# Editing a nanobody against a DUF4280 protein

The target is a DUF4280 domain-containing protein from Bacillales.

Target sequence: MMLALLQVLAMGLFSPEYSYVVRGATLKCSQGTDPGILNLPWCHGVYSLDKPVMNVADHVPGVNIGCFGFCKAAGGDVCVPQTFSKWTDGKHDVLIDNEHALLSRSQLVCNRSGIITIEKDGQD

Starting nanobody, numbered sequentially rather than by an antibody scheme: QVQLQESGGGLVQAGGSLRLSCAASGSVSSIDDMGWYRQAPGKQREFVAISGPSANPYAGSVKGRFTISRDNAKNTVYLQMNSLEPEDTAVYYCNVDAGREDYWGQGTQVTVSA

Predicted structure:
């Protein structure tokens, strides 16, 4: 117990709780069968190395958010993302194109009952 | 409570360099990110760079010319500004995210003459 608690505290102290998300990030939908890729055809003008950084407004179906294969919540029909709200939990003090920066902790709600999360932030 | 002190601004000729510093004091153990913003006269404050946990995002207009770095032992973030241009003229603000709140410095003026 005490050793495990010290390990958790040390990891929390030195490990990041979030990272900035760039174009090419890997997405997962809780109701999808396949992973997705976060896309950004029009960059916002902020870059991590050569990769454009995303913001919480980058949730548009068919532009930023593609298909996750088939949708379990739709009885196995093809995924048609219904992502009309912004990503949650962006970086409140960092504005990119007048929107909060997207973080690896951010989640996106699909109206077909899926929760979309960021599996890989794309910065690898 | 976190207190921020910027330094290193001034007047420089185009093509020159400056190094900005921002030292954090107080409740520094709660600091996550440290970064820089700037505001030119009559314009909105804009993002410049941030020293993140795994990577350092930069505004496209400064990428390749500015380098952000951080000394965690001193709780200090630096902005090395090379190849300065007149359009870099602005008040530069240090920003620190301490979890539930963000903190801002008073700003340091950078003026780049043609």
């Amino acid at each position: 117990m005490m050793l495990a608690l010290l390990q958790v505290l040390a990891m929390g102290l030195f490990s990041p709780e979030y990272s900035y998300v760039v174009r090419g990030a890997t997405l997962k939908c809780s109701q999808g069968t396949d992973p997705g890729i976060l896309n950004l055809p029009w960059c916002h003008g902020v870059y991590s190395l050569d990769k454009p950084v995303m913001n919480v407004a980058d949730h548009v179906p068919g532009v930023n958010i593609g298909c996750f294969g088939f949708c379990k919540a739709a009885g196995g029909d093809v995924c048609v993302p219904q992502t009309f709200s912004k990503w949650t939990d962006g970086k409140h003090d960092v504005l990119i194109d007048n929107e909060h920066a997207l973080l690896s902790r951010s989640q996106l709600v699909c109206n077909r009952s899926g929760i979309i999360t960021i599996e890989k932030d794309g910065q690898d | 409570q976190v207190q921020l002190q910027e330094s290193g601004g001034g007047l420089v000729q185009a093509g020159g360099s400056l190094r900005l510093s921002c030292a954090a004091s107080g409740s520094v153990s709660s600091i996550d990110d440290m970064g820089w913003y700037r505001q030119a006269p009559g314009k909105q404050r804009e993002f410049v760079a941030i020293s993140g946990p795994s990577a350092n995002p930069y505004a496209g207009s400064v990428k390749g010319r500015f380098t952000i770095s951080r000394d965690n032992a001193k709780n200090t973030v630096y902005l090395q500004m090379n190849s300065l241009e007149p359009e870099d003229t602005a008040v530069y603000y240090c920003n620190v995210d301490a979890g539930r709140e963000d903190y801002w410095g008073q700003g340091t003026q950078v003026t780049v003459s043609a």

All structures and binding changes here come from a model's predictions for each variant, not from measurements.

## CDR2 and its CDR1 neighbour

Should the nanobody edit Ala55 to Gly, in CDR2, go into affinity maturation?

Prediction: Yes, it seems to boost binding, and the variant becomes the incumbent. Ala55 only grazes target Ser48 and Gln123, and glycine only grazes target Tyr20. Nearby, binder Ser54 gains a hydrogen bond to the target's Tyr18 backbone, while binder Asp33 loses its hydrogen bonds to target Tyr18 and Tyr20. Glycine's flexibility may let the loop settle differently.

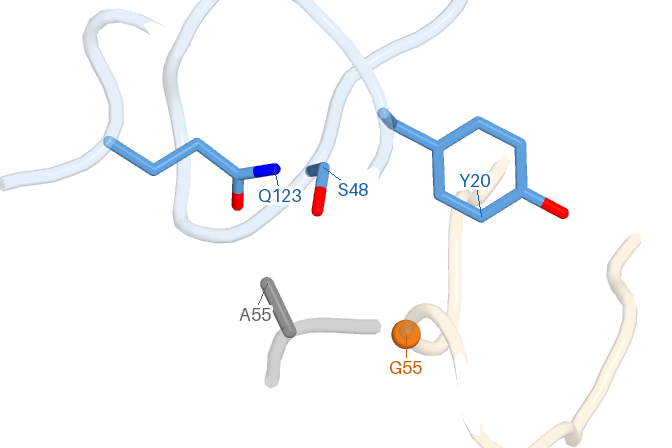
Ala55 to Gly near target Tyr20, Ser48 and Gln123, with the old side chain gray, the new one orange and target residues blue. The close-ups each come from a single predicted structure, whose polar contacts are dashed; a bond that most other predictions lack is treated as absent in the text.

What is the effect of Asp33 to Tyr in CDR1 with Ile50 to Arg in CDR2?

Prediction: Very unfavourable, with no reliable complex modelled. Asp33 forms a salt bridge with target Lys91 that tyrosine cannot make. Ile50 lies loosely beside target Tyr20, Asp93 and Val94, where a long, charged arginine may fit poorly. Either edit could be responsible.

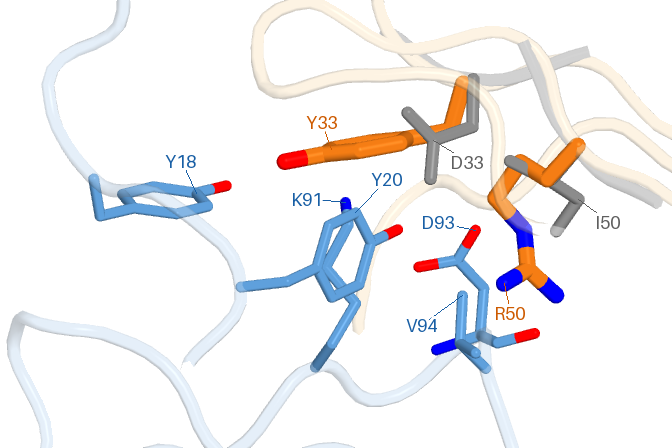
Asp33 to Tyr and Ile50 to Arg, overlaid on the incumbent's pose near target Tyr20, Lys91, Asp93 and Val94.

## CDR3 at target Lys91 and Asp93, and positions along CDR2

Would a variant with Tyr58 to Ala in CDR2 and Asp97 to Thr in CDR3 keep, gain or lose binding?

Prediction: It likely loses a great deal, and the model cannot place it with confidence. Asp97 bridges to target Lys91 and hydrogen-bonds to target His92, though it sits near the like-charged target Asp93. Threonine removes that charge. Tyr58 bonds backbone to backbone with target Tyr47, which alanine could also do in principle.

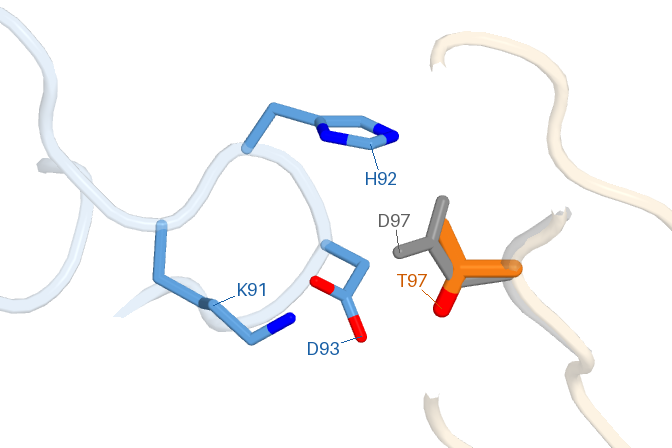
Asp97 to Thr, overlaid on the incumbent's pose near target Lys91, His92 and Asp93.

After Ala59 to Gln in CDR2 and Asp97 to Asn, how well does the nanobody bind?

Prediction: Probably about as well as before, so the incumbent stays. Position 59 remains at the fringe, near target Gly45. Asn97 gives up the links to target Lys91 and His92 but still rests against target Asp93, and binder Arg100 now meets target His92. Relief from repulsion may offset the lost salt bridge.

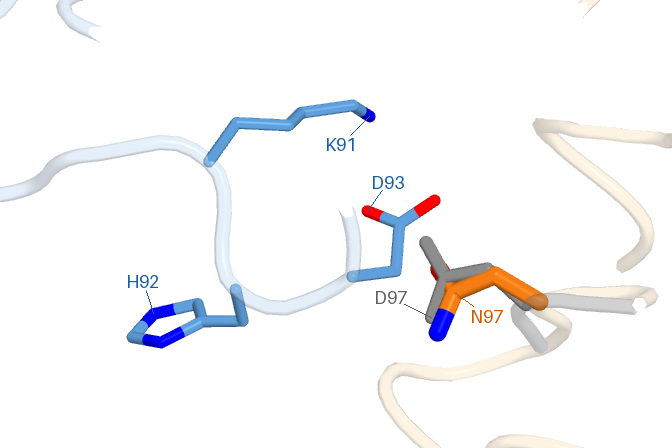
Asp97 to Asn beside target Lys91, His92 and Asp93.

Where does Asn56 to Lys in CDR2, with Asp97 to Gly, land relative to the incumbent?

Prediction: Below it. Lys56 merely skims target Tyr47, as asparagine does, and also Ser48. Gly97 keeps only a faint contact with target Asp93, and binder Asp33 stops pressing against that residue. Stripping away the side chain at 97 may loosen this patch, though the lysine could contribute.

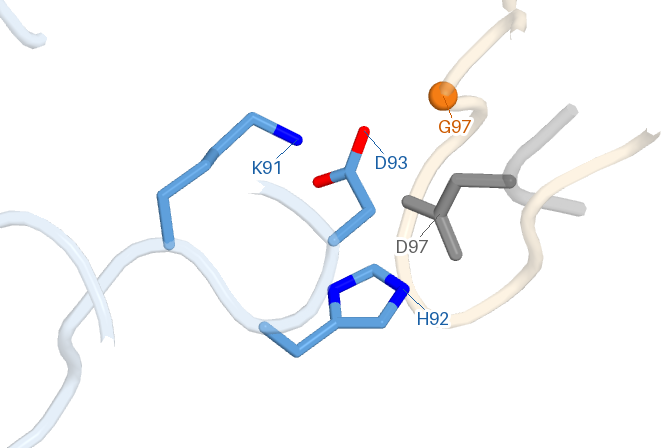
Asp97 to Gly beside target Lys91, His92 and Asp93.

Should Pro53 to Met in CDR2 and Asp97 to Tyr be taken forward?

Prediction: No, they seem to undermine binding severely, leaving no dependable structure. Pro53 hardly reaches target Pro16, but its ring may shape the loop. Tyrosine puts bulk where Asp97 pairs with target Lys91. The trial cannot separate these effects.

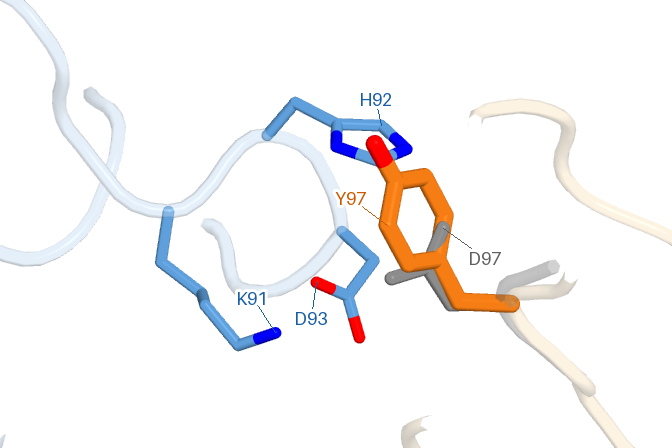
Asp97 to Tyr, overlaid on the incumbent's pose near target Lys91, His92 and Asp93.

How does Asn56 to Arg, on its own, affect binding?

Prediction: Binding suffers greatly, and the binding mode becomes uncertain. Asn56 only brushes target Tyr47, so its contacts do not explain this. Given the earlier lysine variant, a long, positive side chain may be unwelcome here.

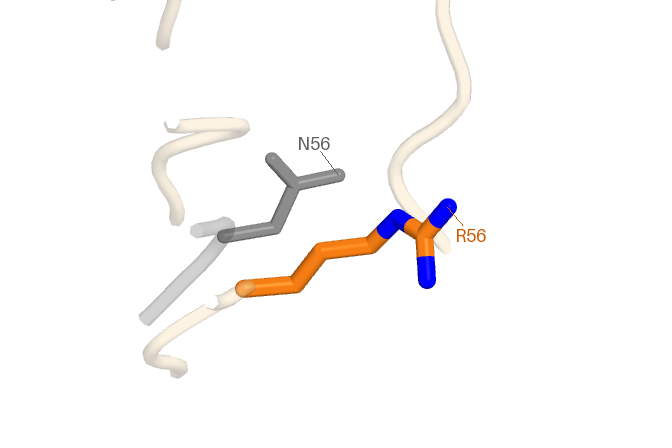
Asn56 to Arg, with no target residue close enough to draw.

Is Asp33 to Ser with Asp97 to Lys expected to keep, gain or lose binding?

Prediction: A large loss is likely, with no trustworthy placement on the target. Both aspartates form salt bridges with target Lys91. The pair of edits leaves it without those partners and puts a positive charge nearby, which plausibly outweighs any attraction to target Asp93.

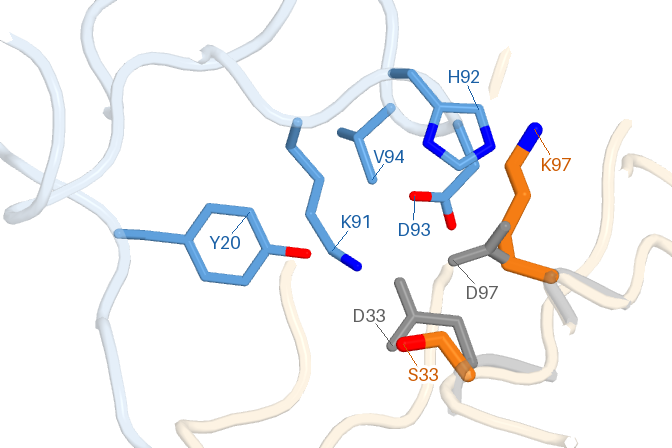
Asp33 to Ser and Asp97 to Lys, overlaid on the incumbent's pose near target Tyr20, Lys91, His92 and Asp93.

## CDR3 position 102 and the CDR2 loop

How well does the nanobody bind after Tyr58 to His and, in CDR3, Asp102 to Tyr?

Prediction: Probably far less well, and the model settles on no convincing complex. Tyr58 holds target Tyr47 through its backbone, and Asp102 lies only loosely against target His92 and Asp93. Neither side chain has an obvious binding role, so the cause is unclear.

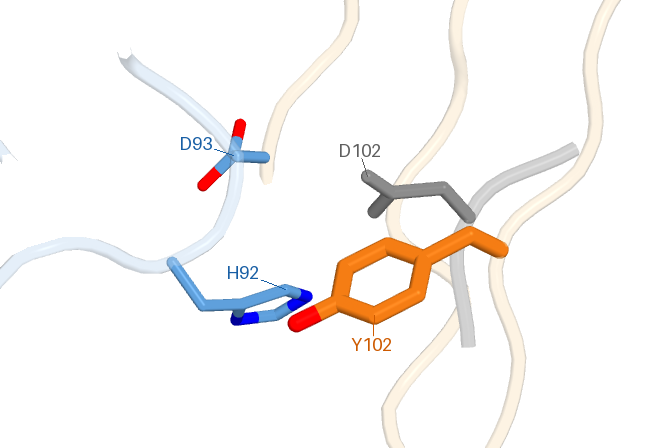
Asp102 to Tyr, overlaid on the incumbent's pose near target His92 and Asp93.

Where does the variant with Ser54 to Arg in CDR2 and Asp102 to Val stand against the incumbent?

Prediction: Far below it, without a credible bound structure. Ser54 nestles against target Tyr18 and Tyr20 and hydrogen-bonds to the Tyr18 backbone. Arginine's broad tip might disturb that fit, but the branched valine near target Asp93 could equally be at fault.

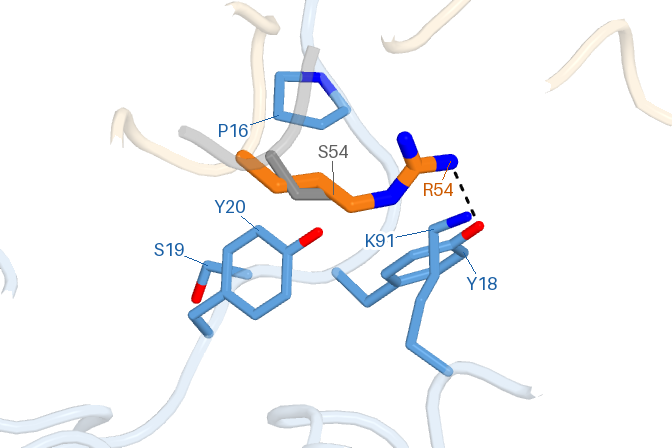
Ser54 to Arg near target Tyr18, Ser19 and Tyr20.

Does Asp102 to Thr alone belong in the next round?

Prediction: No, it seems to weaken binding. Threonine keeps a slight contact with target Asp93 and loses the one with target His92. Such small changes explain little, but removing the negative charge here is evidently not enough to help.

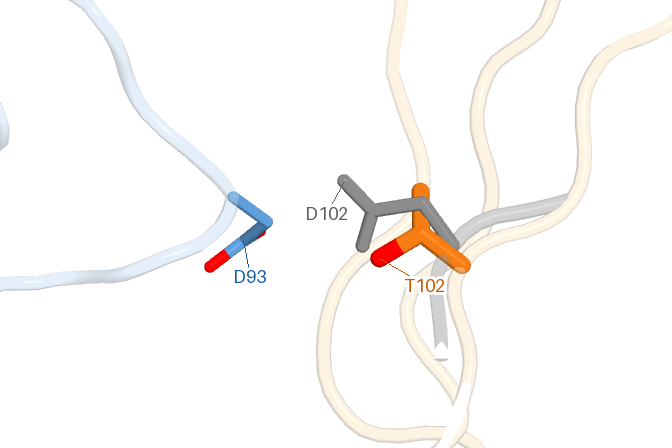
Asp102 to Thr beside target Asp93, with the earlier binder overlaid on the new pose.

## CDR2 along target Tyr20 and Tyr47

What do Ser54 to Lys and Pro57 to Leu, both in CDR2, do to binding?

Prediction: Binding improves, and both edits enter the incumbent. Lys54 preserves serine's contacts with target Tyr18 and Tyr20. Pro57 lies against target Tyr20, whereas leucine also reaches target Val46 and Ser48, although binder Phe47 slips away from target Val94. Broader nonpolar contact may help, but neither edit is tested alone here.

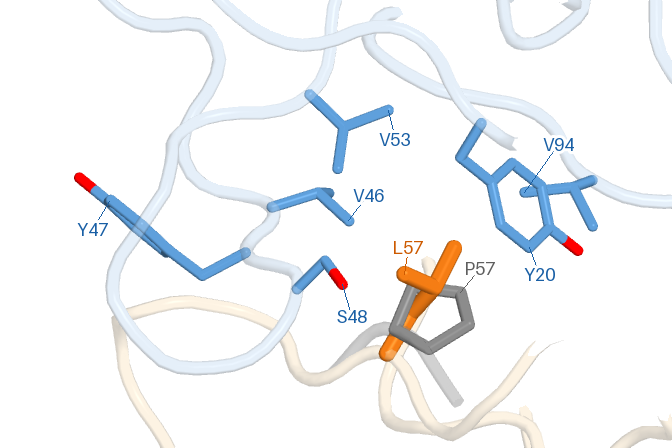
Pro57 to Leu near target Tyr20, Val46 and Ser48.

With Ile50 to Leu and Gly52 to Ala in CDR2, is binding kept, gained or lost?

Prediction: A large gain is likely, and this variant takes over as incumbent. Ile50 only skirts target Asp93 and Val94, and Gly52 has no stable contact. Both new side chains lie against target Tyr20, as binder Asp33 now does, suggesting a snug fit around the aromatic ring. Binder Lys54 shifts from target Tyr18 to Ser19 and forms a salt bridge with target Asp121. Binder Tyr37 loses its hydrogen bond to the target's Asp93 backbone.

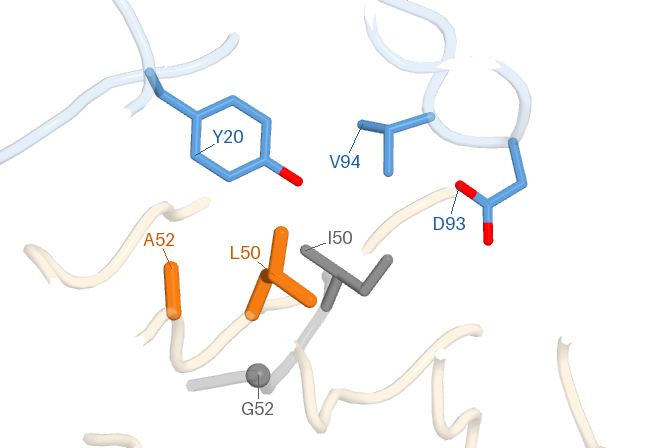
Ile50 to Leu and Gly52 to Ala near target Tyr20, Asp93 and Val94.

After Asp32 to Ile in CDR1 and Tyr58 to Met, how strong is binding?

Prediction: Probably much as before, and neither edit is kept. Position 32 stays marginal, beside target Tyr18. Met58 retains the backbone hydrogen bond with target Tyr47, so the aromatic ring appears dispensable. Binder Asn56 gains a hydrogen bond to target Ser48 as Leu57 loses touch with it.

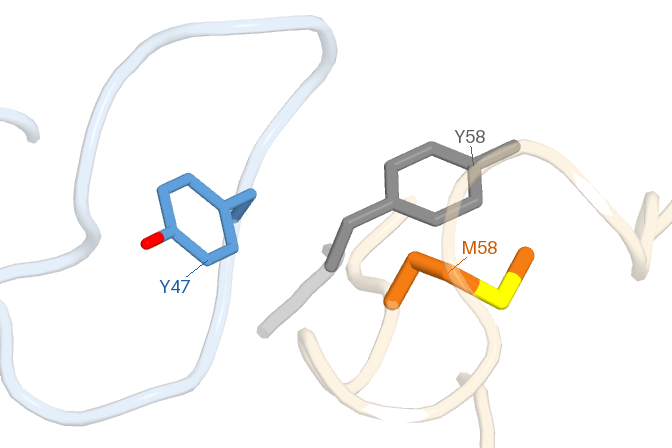
Tyr58 to Met beside target Tyr47.

## CDR2 and CDR3 near the target's aspartates

Where do Pro53 to Arg and Asp102 to Leu place the design relative to the incumbent?

Prediction: Above it, so both are carried forward. Pro53 has no lasting contact, and arginine only grazes target Pro16. Leu102 replaces a repulsion from target Asp93 with close contact. Since threonine did not help, shape may matter as well as charge, though Arg53 may share the credit.

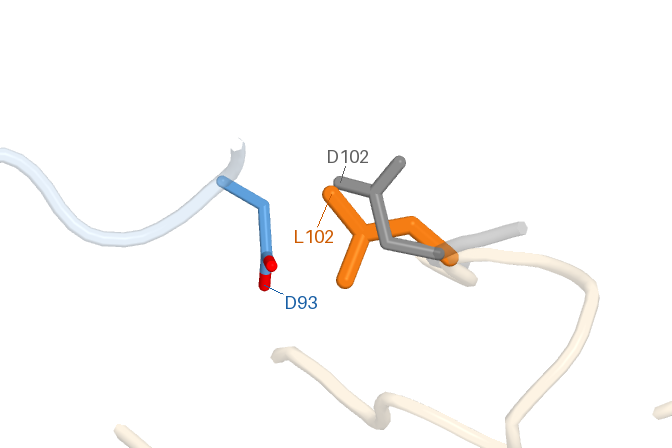
Asp102 to Leu beside target Asp93.

Should the reversal Lys54 to Ser be adopted?

Prediction: No, it seems to cost a great deal of binding. Lys54 now forms salt bridges with target Asp121 and Asp124, whereas the short, neutral serine keeps only the contact with target Ser19. Binder Asp33 also loses its close fit against target Tyr20, and new hydrogen bonds from binder Asp32 and Tyr37 do not compensate. This isolated edit suggests that the lysine's reach and charge matter.

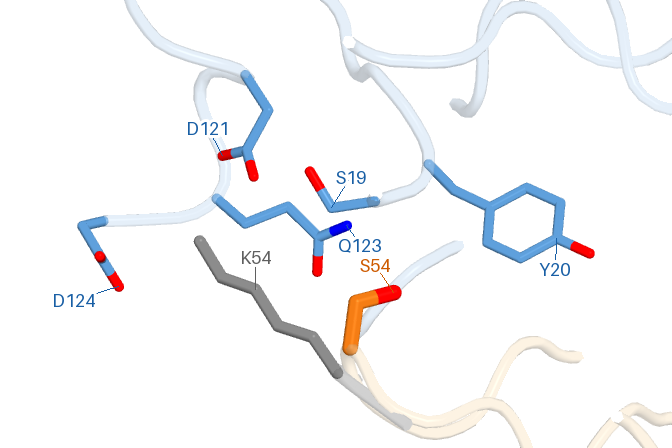
Lys54 to Ser near target Ser19, Asp121 and Asp124.

What is the effect of combining Lys54 to Ser with Leu57 to Pro?

Prediction: Strongly unfavourable, so the incumbent stands. The salt bridges to target Asp121 and Asp124 give way to a backbone hydrogen bond from Ser54 to target Gln123. Pro57 keeps target Tyr20 but not Ser48, and binder Asp33 loses its bridge to target Lys91. Because serine alone is so costly, proline's share is uncertain.

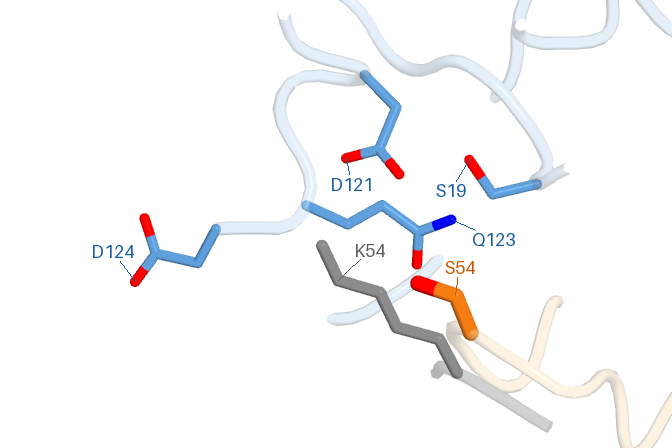
Lys54 to Ser near target Ser19, Asp121, Gln123 and Asp124.

Would Asp97 to Tyr with Leu102 to Asn keep, gain or lose binding?

Prediction: It likely keeps binding at about the same level and does not displace the incumbent. Tyr97 trades the salt bridge and nearby repulsion for close contact with target Lys91 and Asp93. Asn102 stays against target Asp93 and adds a hydrogen bond to it. Tyr97 fared badly alongside Met53 in an earlier design, so its effect seems to depend on its companions.

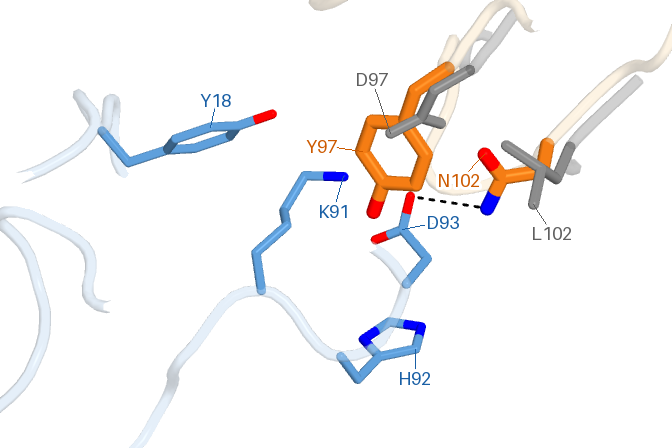
Asp97 to Tyr and Leu102 to Asn near target Lys91, His92 and Asp93.

## What the target wants from a binder

The best design carries Leu50, Ala52, Arg53, Lys54, Gly55, Leu57 and Leu102. It is predicted to bind far better than the starting nanobody, with a confidently modelled interface.

Final sequence: QVQLQESGGGLVQAGGSLRLSCAASGSVSSIDDMGWYRQAPGKQREFVALSARKGNLYAGSVKGRFTISRDNAKNTVYLQMNSLEPEDTAVYYCNVDAGRELYWGQGTQVTVSA

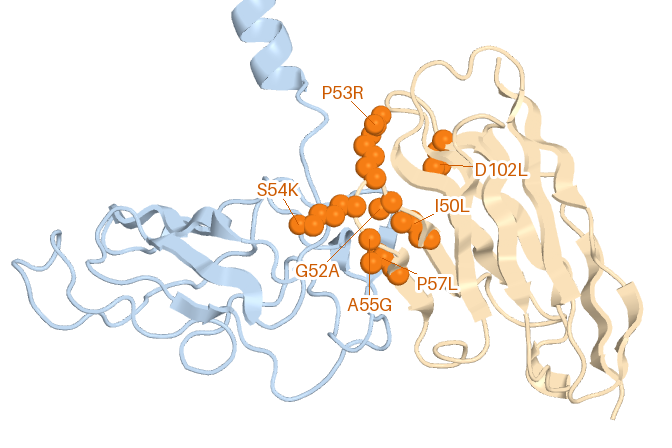
The whole final complex, with the target pale blue, the binder pale orange and side chains that differ from the start as orange spheres.

The predictions favour a CDR2 that surrounds target Tyr20 with small or medium nonpolar side chains (Leu50, Ala52 and Leu57), with glycine at 55. They favour lysine at 54 to reach target Asp121 and Asp124. Binder Asp33 pairs with target Lys91 and hydrogen-bonds to target Tyr20, and both variants that replace it do badly, though each has another edit.

Binder positions 58 and 60 hold target Tyr47 and Gly45 through backbone hydrogen bonds, with tyrosine or methionine acceptable at 58. In the framework, Phe47 covers target Val46 and Lys63 pairs with target Asp50.

Near target Asp93, the model favours a neutral residue at 102 that makes close contact, such as leucine or asparagine. Position 97 can be aspartate or, with suitable companion edits, asparagine or tyrosine. The predictions argue against arginine at 56, threonine at 102, a return to serine at 54, and removing both acidic partners of target Lys91 at once.